Biochemist: How does a nanobody grip a helical surface where greasy side chains lie among lysines and arginine? That is the problem posed by this DUF86 domain-containing protein from the Patescibacteria group.

The target sequence: MTAAKYTLATHLNHLRQFTKKQKEYQKKVSQKTFLTDEMAQDALLKSLERVLESVITISNMIIAEEDFKKPETKQNAFEILASEKVITKILSKKLEGVAGFRNILIHDYIDLNLKLAYRNAVKSMPVFDEFSKQIARHIKKS

The starting nanobody: QVQLVESGGGLVQPGRSLRLSCAASGYTLSYKIVAWYRQAPGKQRELVASIGLFDGTDYADSVKGRFTISRDNGKNTVYLQMNSLKPEDTAVYYCNVRGTGYWGQGTQVTVSS

Modelled complex:
């Protein structure tokens, strides 16, 4: 396995670092603090965005490296990875949900439900951990 | 093609209950943020209830304790159980997948004597 696999492993390591940082922020920022402290809101949400961007980057790297056919607008990167058995279908659906949450953070910030955002951020951590696990397995098998 | 179809609206007396359904086709509602909005004549559309990607729920103050949002992934459907209905609940109710342009056409709820 070549420079491409080394580069992918480096990105996976960065994802794990970002996920660890997000978990640290979640320990420091209670739901009450998140609802009332704009600086805490920005820190936690921006850190979560960084995690999700890393997930998307890794997904696109695998699609490009493996030359998986990218469907038109009907199939996202996570669906492609699931159809190619790089990740499970259940994980793909969870990631699509988390990506939809990112779209709210980017495009609908003013209409953001902060209680729901906090709960989604906390409950998304196992999804990112499972993605890291399945990608590590993919790297080893290739 | 994505389609969201609301149903279950109607004319009811105050104090009665209705259950709204939002059924999706061409799109999977599991692990999505889905919300119910309502719009009364001459008023702005307002958020009524939402269900998060991991089934956490939140409600407008005006409906807390009376309305319950839920999701049935096997039927690809989100529900709004509306109890103890009041005339001020009269509106067209819409479901929406947050972060998308996907909206249903709405279902009319009228609460009147």
């Amino acid at each position: 396995m070549t420079a491409a696999k080394y580069t992918l492993a480096t990105h996976l390591n960065h994802l794990r670092q970002f996920t660890k940082k997000q978990k640290e922020y979640q320990k420091k920022v209670s739901q009450k603090t998140f609802l009332t402290d704009e600086m805490a809101q920005d820190a936690l949400l921006k850190s979560l965005e960084r995690v999700l961007e890393s997930v998307i980057t890794i997904s696109n790297m695998i699609i490009a490296e493996e030359d998986f056919k990218k469907p038109e607008t009907k199939q996202n990167a996570f669906e492609i990875l699931a159809s190619e058995k790089v990740i499970t279908k259940i994980l793909s659906k969870k990631l699509e949900g988390v990506a939809g949450f990112r779209n709210i953070l980017i495009h609908d910030y003013i209409d953001l439900n902060l209680k729901l955002a906090y709960r989604n951020a906390v409950k998304s951590m196992p999804v990112f951990d499972e993605f890291s696990k399945q990608i590590a397995r993919h790297i080893k098998k290739s | 093609q994505v389609q969201l179809v609301e149903s279950g609206g109607g004319l009811v007396q105050p104090g009665r209950s209705l259950r709204l359904s939002c059924a999706a086709s061409g799109y999977t509602l599991s692990y999505k943020i889905v919300a119910w909005y309502r719009q009364a004549p001459g008023k702005q559309r307002e958020l009524v209830a939402s269900i998060g990607l991991f089934d956490g729920t939140d409600y407008a103050d005006s409906v807390k304790g009376r309305f319950t949002i839920s999701r049935d992934n096997g039927k690809n459907t989100v529900y709004l159980q509306m109890n103890s209905l009041k005339p001020e609940d009269t509106a067209v109710y819409y479901c929406n997948v947050r972060g998308t342009g996907y909206w249903g056409q709405g279902t009319q709820v009228t609460v009147s004597s």

Structural biologist: It has to cover nonpolar patches while accommodating their charged neighbours. All structures and binding changes here are computed, not measured. Numbering is sequential along each chain, without an antibody scheme. Each variant edits the parent sequence, meaning the best nanobody so far.

Biochemist: What does Leu53 to Phe do in CDR2?

Structural biologist: The starting nanobody has no reliable placement on the target, so Leu53's partners are unknown. Computed binding goes down, and the placement stays too uncertain to say why.

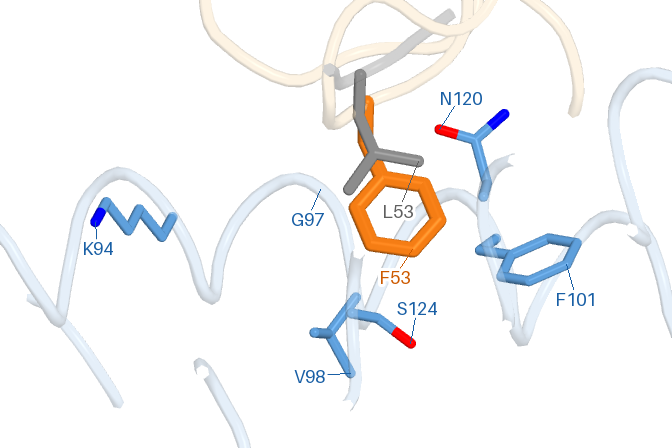
Leu53 to Phe, with the old side chain gray, the new one orange, and target residues including Val98 and Phe101 blue. Here and below, any dashes link polar atoms that lie close in one sampled model; the text counts only contacts that most of the models share.

Biochemist: And Tyr27 to His, in CDR1?

Structural biologist: Tyr27's contacts are equally uncertain. The edit is predicted to be harmful, with no dependable structure to explain it.

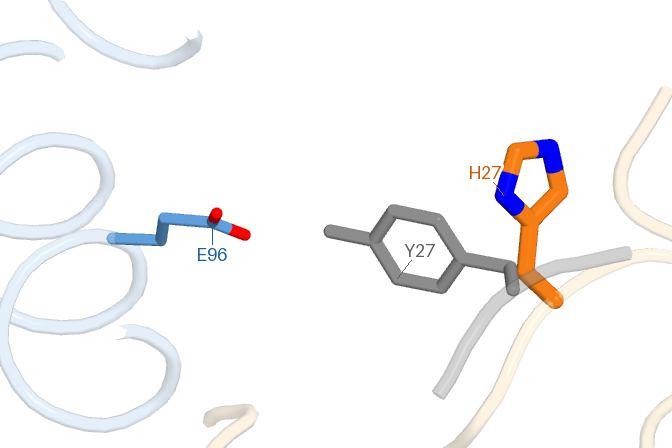
Tyr27 to His, with target Glu96.

Biochemist: Suppose Ser30 to Asp, Leu53 to Phe and Asp58 to Ser come together?

Structural biologist: None has an assignable partner. The combination gives a predicted loss, and the docking remains unresolved.

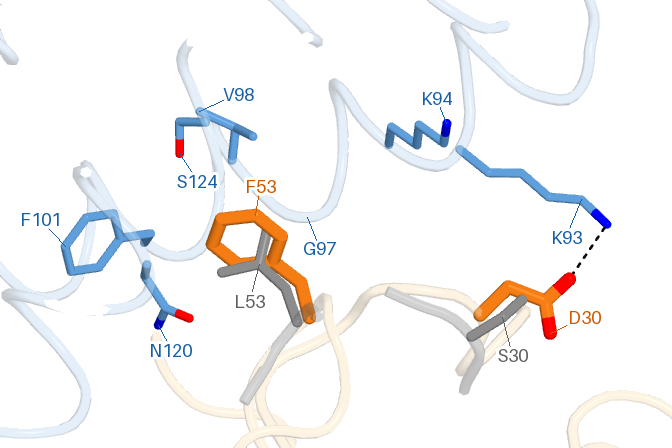
Leu53 to Phe and Ser30 to Asp, with target residues including Lys93 and Phe101.

Biochemist: What about Tyr31 to Asp?

Structural biologist: What this CDR1 ring touches is unclear. Predicted affinity decreases, perhaps because aromatic surface is lost, though no trustworthy contacts support that.

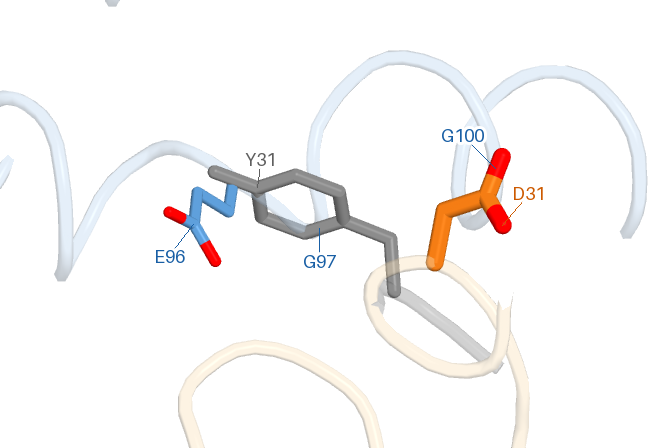
Tyr31 to Asp, the old binder overlaid on the new pose, with target Glu96, Gly97 and Gly100.

Biochemist: How do Gly52 to Lys, Phe54 to Asp and Gly56 to Asp fare?

Structural biologist: These CDR2 residues cannot be placed against the target either. Computed binding goes down with the added charges, for no visible reason.

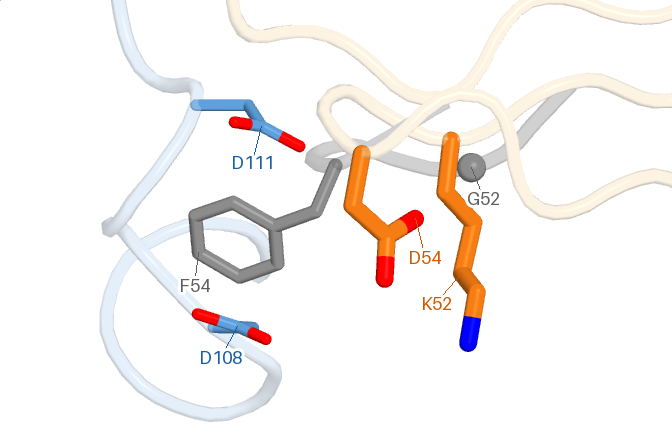
Phe54 to Asp and Gly52 to Lys, the old binder overlaid on the new pose, with target Asp108 and Asp111.

Biochemist: And Tyr31 to Arg with Gly56 to Asp and Gly99 to Asp?

Structural biologist: That spans all three loops, again without known partners. It is a predicted loss that the uncertain structure cannot explain, so the starting nanobody remains the parent sequence.

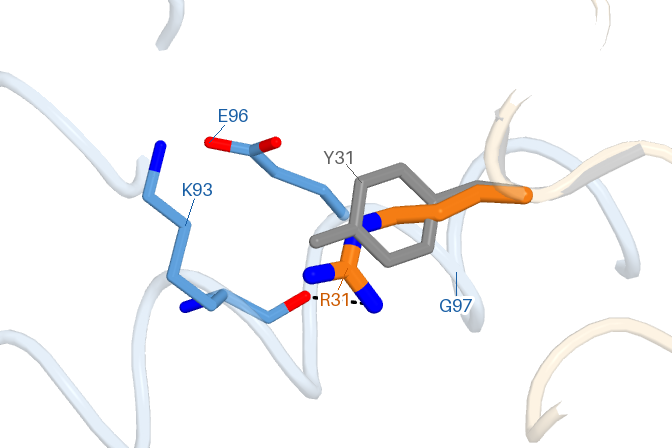
Tyr31 to Arg, the old binder overlaid on the new pose, with target Lys93, Glu96 and Gly97.

Biochemist: What happens with Thr28 to Asp?

Structural biologist: Thr28, in CDR1, has no established contact. Predicted affinity increases, and the edit is kept. Asp28 rests against target Lys93 and forms a salt bridge, which plausibly helps settle the nanobody's orientation.

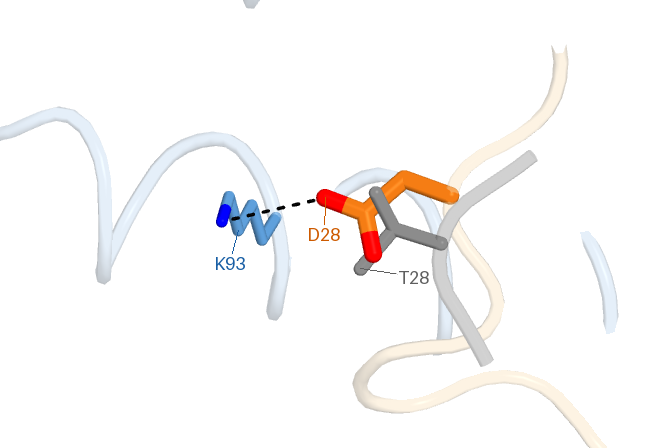
Thr28 to Asp, with target Lys93.

Biochemist: Nearby, what about Ser30 to Trp?

Structural biologist: Ser30 only grazes target Lys93. Computed binding goes down sharply, and the placement becomes unreliable. The bulky ring may not fit there.

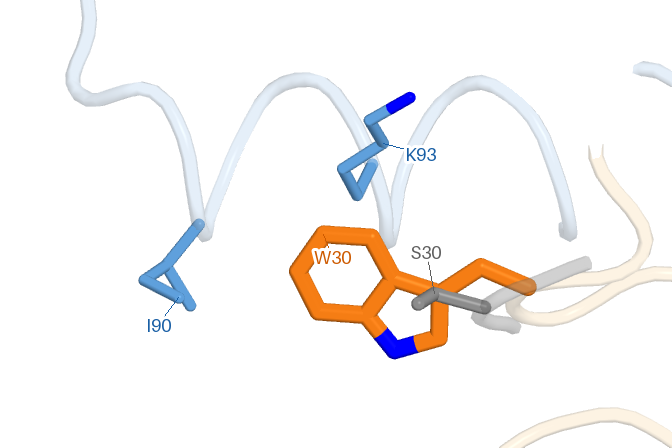
Ser30 to Trp, with target Ile90 and Lys93.

Biochemist: Take Asp28 to Asn, Ile33 to Leu and Arg98 to Phe.

Structural biologist: Asp28 pairs with target Lys93, Ile33 meets target Phe101 and Ile104, and CDR3's Arg98 also leans on Ile104. The predicted loss is large, leaving no dependable pose. Neutralizing Asp28 could contribute, but the edits cannot be separated.

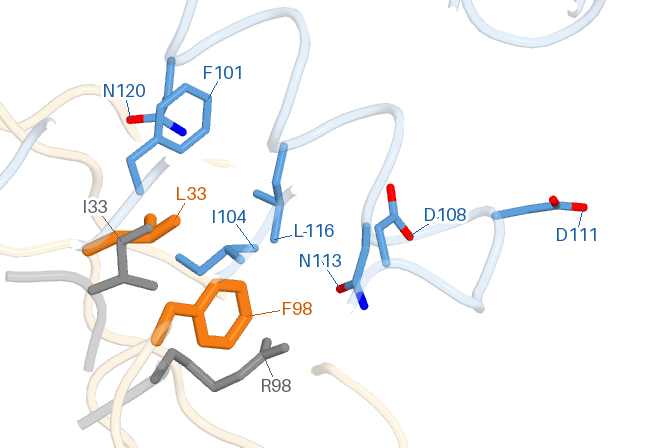
Ile33 to Leu and Arg98 to Phe, with target residues including Phe101 and Ile104.

Biochemist: What does Asp58 to Ala do?

Structural biologist: Asp58, in CDR2, hydrogen-bonds to target Asn113. The edit is predicted to be helpful and joins the parent sequence. Alanine sits against Asn113, while a backbone hydrogen bond to target Arg119 passes from binder Thr57 to Phe54. A small neutral group is probably cheaper to bury than a carboxylate.

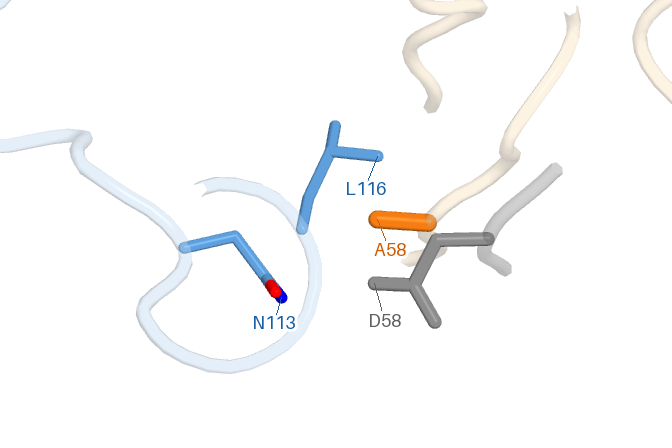
Asp58 to Ala, with target Asn113 and Leu116.

Biochemist: And Lys32 to Asn, Phe54 to Tyr and Gly56 to Tyr?

Structural biologist: Lys32 forms a salt bridge with target Glu96. Besides its backbone bond, Phe54 contacts target Lys123, Ser124 and Val127, while Gly56 brushes target Leu116 and Arg119. Predicted affinity decreases greatly, and the docking turns uncertain. Lost charge pairing or crowding could be responsible.

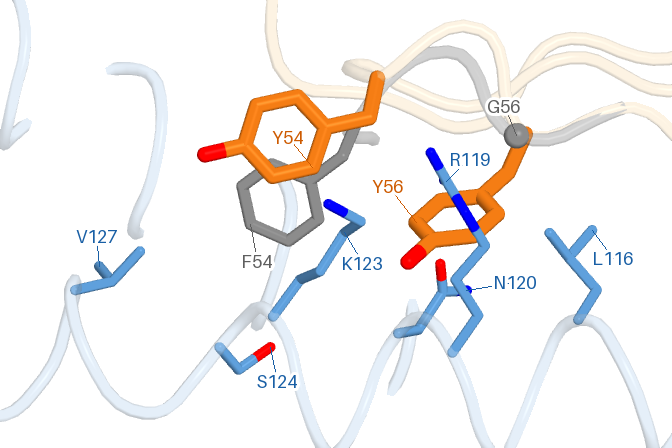
Phe54 to Tyr and Gly56 to Tyr, overlaid on the earlier pose, with target residues including Arg119 and Val127.

Biochemist: How about Ser30 to Gly?

Structural biologist: Serine makes just that glancing contact with target Lys93. Computed binding goes down. Glycine touches it just as lightly, so the contacts offer no explanation.

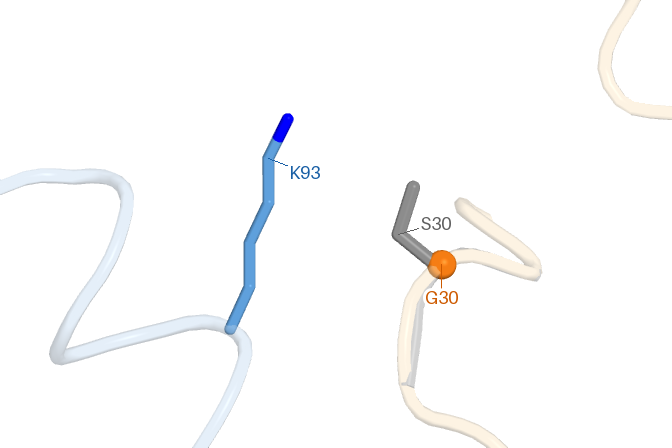
Ser30 to Gly, with target Lys93.

Biochemist: What of Ile33 to Tyr, Leu53 to Pro and Gly101 to Asp?

Structural biologist: Ile33 lies against target Phe101 and Ile104, and Leu53 against target Gly97, Val98, Phe101 and Asn120. The binder's Gly101 has no consistent partner. This is a large predicted gain, and all three edits carry forward.

The pose shifts. Tyr33 keeps its predecessor's partners and adds target Gly100, Leu116 and Asn120, Pro53 retains Gly97 and Asn120, and Asp101 finds no lasting contact. Binder Leu47, Ser50 and Phe54 gain target Leu112, Leu116 and Lys94, respectively. Broader packing may outweigh what disappears: Phe54's bond to target Arg119, Ala58's contact with target Asn113, and Arg98's salt bridge to target Asp108. No single edit can take the credit.

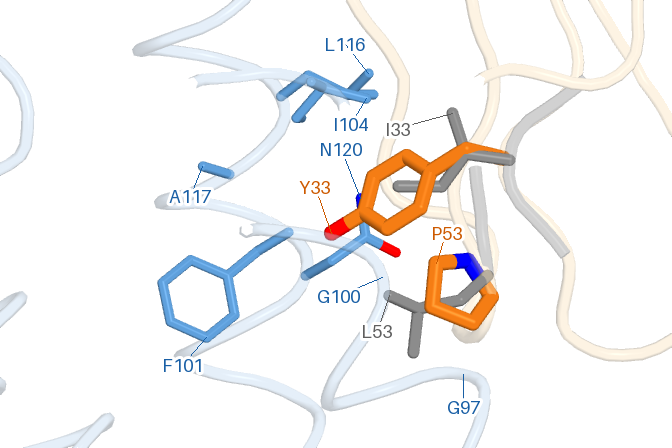
Ile33 to Tyr and Leu53 to Pro, with target residues including Phe101, Ile104 and Asn120.

Biochemist: Then Gly52 to Gln, Gly56 to Gln and Arg98 to Asn?

Structural biologist: Gly52 skims target Leu116 and Asn120, and Gly56 has a backbone bond to that asparagine. Arg98 contacts target Ile104 and hydrogen-bonds to target Asn113. The set is predicted to be very harmful. No reliable placement survives, possibly through crowding in CDR2 or loss of arginine's reach.

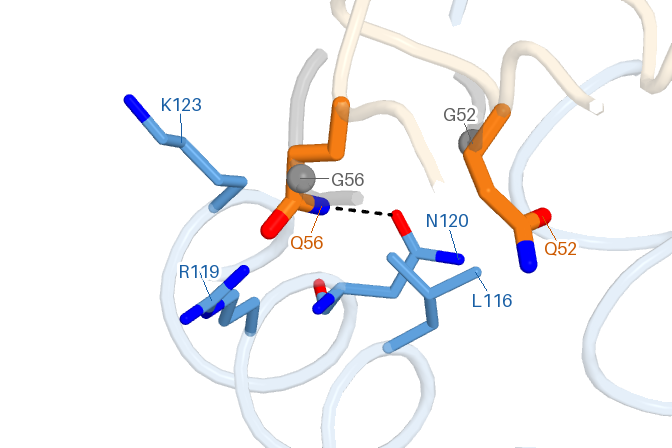
Gly56 to Gln and Gly52 to Gln, with target residues including Leu116 and Asn120.

Biochemist: What about Arg98 to Trp alone?

Structural biologist: Arginine has those same contacts with target Ile104 and Asn113. Computed binding goes down steeply. Tryptophan touches both, plus target Leu116, but lacks the hydrogen bond, and binder Ser50, Pro53 and Phe54 all lose some packing. The rigid ring seems to disturb the wider fit.

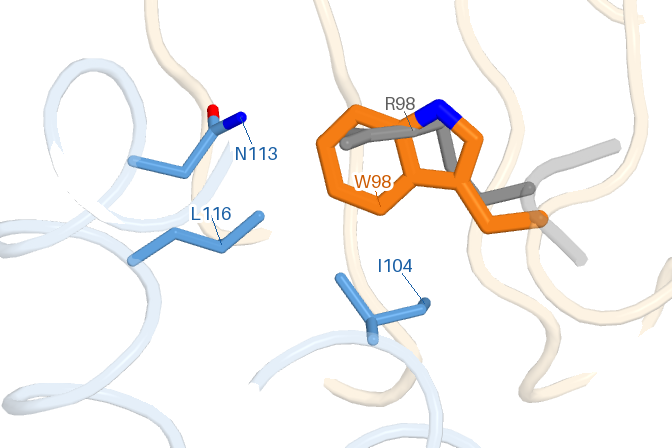
Arg98 to Trp, with target Ile104, Asn113 and Leu116.

Biochemist: And Gly56 to Pro?

Structural biologist: Glycine supplies a backbone hydrogen bond to target Asn120. A large predicted loss follows. Proline contacts target Leu116, Arg119 and Asn120, but the bond goes, as does binder Ser50's packing against Leu116. Proline restricts the backbone and lacks an amide hydrogen, either of which could matter.

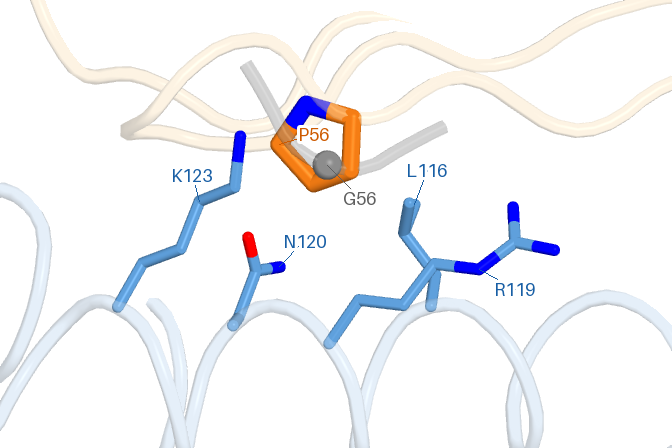
Gly56 to Pro, with target Leu116, Arg119, Asn120 and Lys123.

Biochemist: How do Ser50 to Asp, Ile51 to Asn and Asp55 to Glu compare?

Structural biologist: Ser50 rests on target Leu116, which Ile51 grazes, and Asp55 brushes target Asn120 and Lys123. Predicted affinity decreases substantially. In a shifted pose, Glu55 gains a salt bridge to target Arg119 and a backbone bond to Asn120. However, Asp50 makes only faint contacts, Asn51 has no steady ones, and binder Leu47 leaves target Leu112. Binder Tyr33 trades target Gly100 and Asn120 for Leu112. The new bonds apparently cannot repay the disrupted packing.

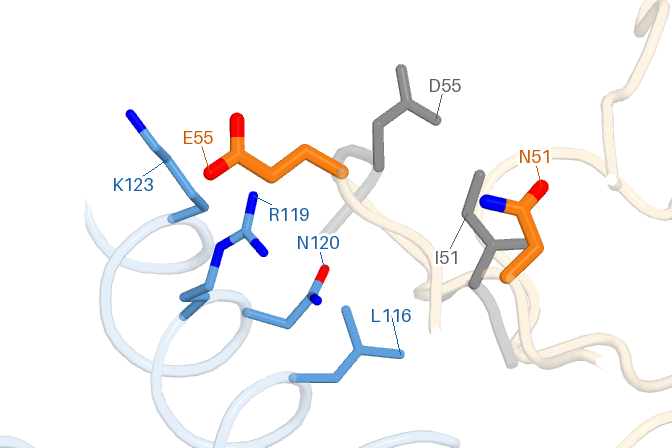
Asp55 to Glu and Ile51 to Asn, with target residues including Leu116 and Arg119.

Biochemist: What about going back, Ala58 to Asp?

Structural biologist: Alanine now nestles among target Leu112, Lys115 and Leu116. The reversal is predicted to be strongly harmful. Aspartate hydrogen-bonds to target Asn113 and still touches Lys115, but leaves both leucines. Binder Phe54's packing and Gly56's bond with target Asn120 also go. This again suggests that a small nonpolar residue suits the spot.

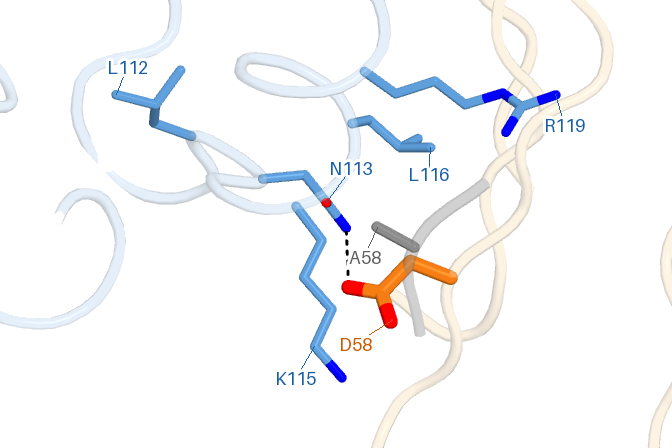
Ala58 to Asp, with target residues including Leu112, Asn113 and Leu116.

Biochemist: Which design comes out best overall?

Structural biologist: The one carrying Thr28 to Asp, Ile33 to Tyr, Leu53 to Pro, Asp58 to Ala and Gly101 to Asp. It shows a large predicted gain over the start, with a confidently modelled interface.

Its sequence: QVQLVESGGGLVQPGRSLRLSCAASGYDLSYKYVAWYRQAPGKQRELVASIGPFDGTAYADSVKGRFTISRDNGKNTVYLQMNSLKPEDTAVYYCNVRGTDYWGQGTQVTVSS

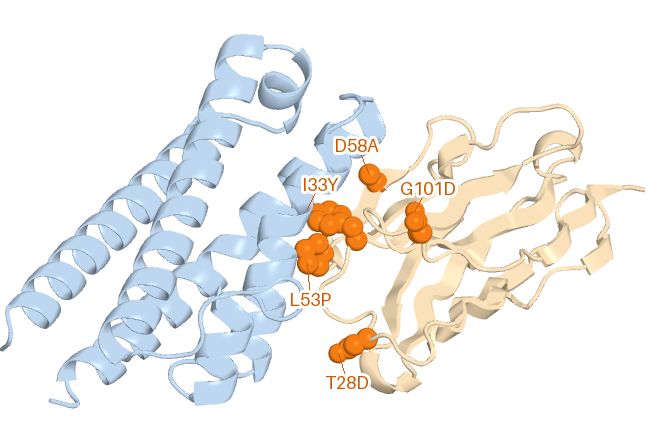
The final complex, target pale blue and binder pale orange, with side chains that differ from the start as orange spheres.

Biochemist: So what does this target want from a binder?

Structural biologist: The predictions favor an acid at binder position 28, facing target Lys93, and a small nonpolar side chain at 58, against target Leu112 and Leu116. Aromatic rings supply broad packing: Tyr31 on target Lys93 and Lys94, Tyr33 around target Phe101 and Ile104, and Phe54 around target Val98 and Val127. Tyr33 and compact Pro53 are supported only as part of a combined change.

They also favor keeping binder Ser30, Gly56 with its backbone bond to target Asn120, and Arg98, which both packs and hydrogen-bonds. They disfavor tryptophan at 30 or 98, proline at 56, aspartate at 58, and new polar contacts that come at the expense of packing on the target's leucines.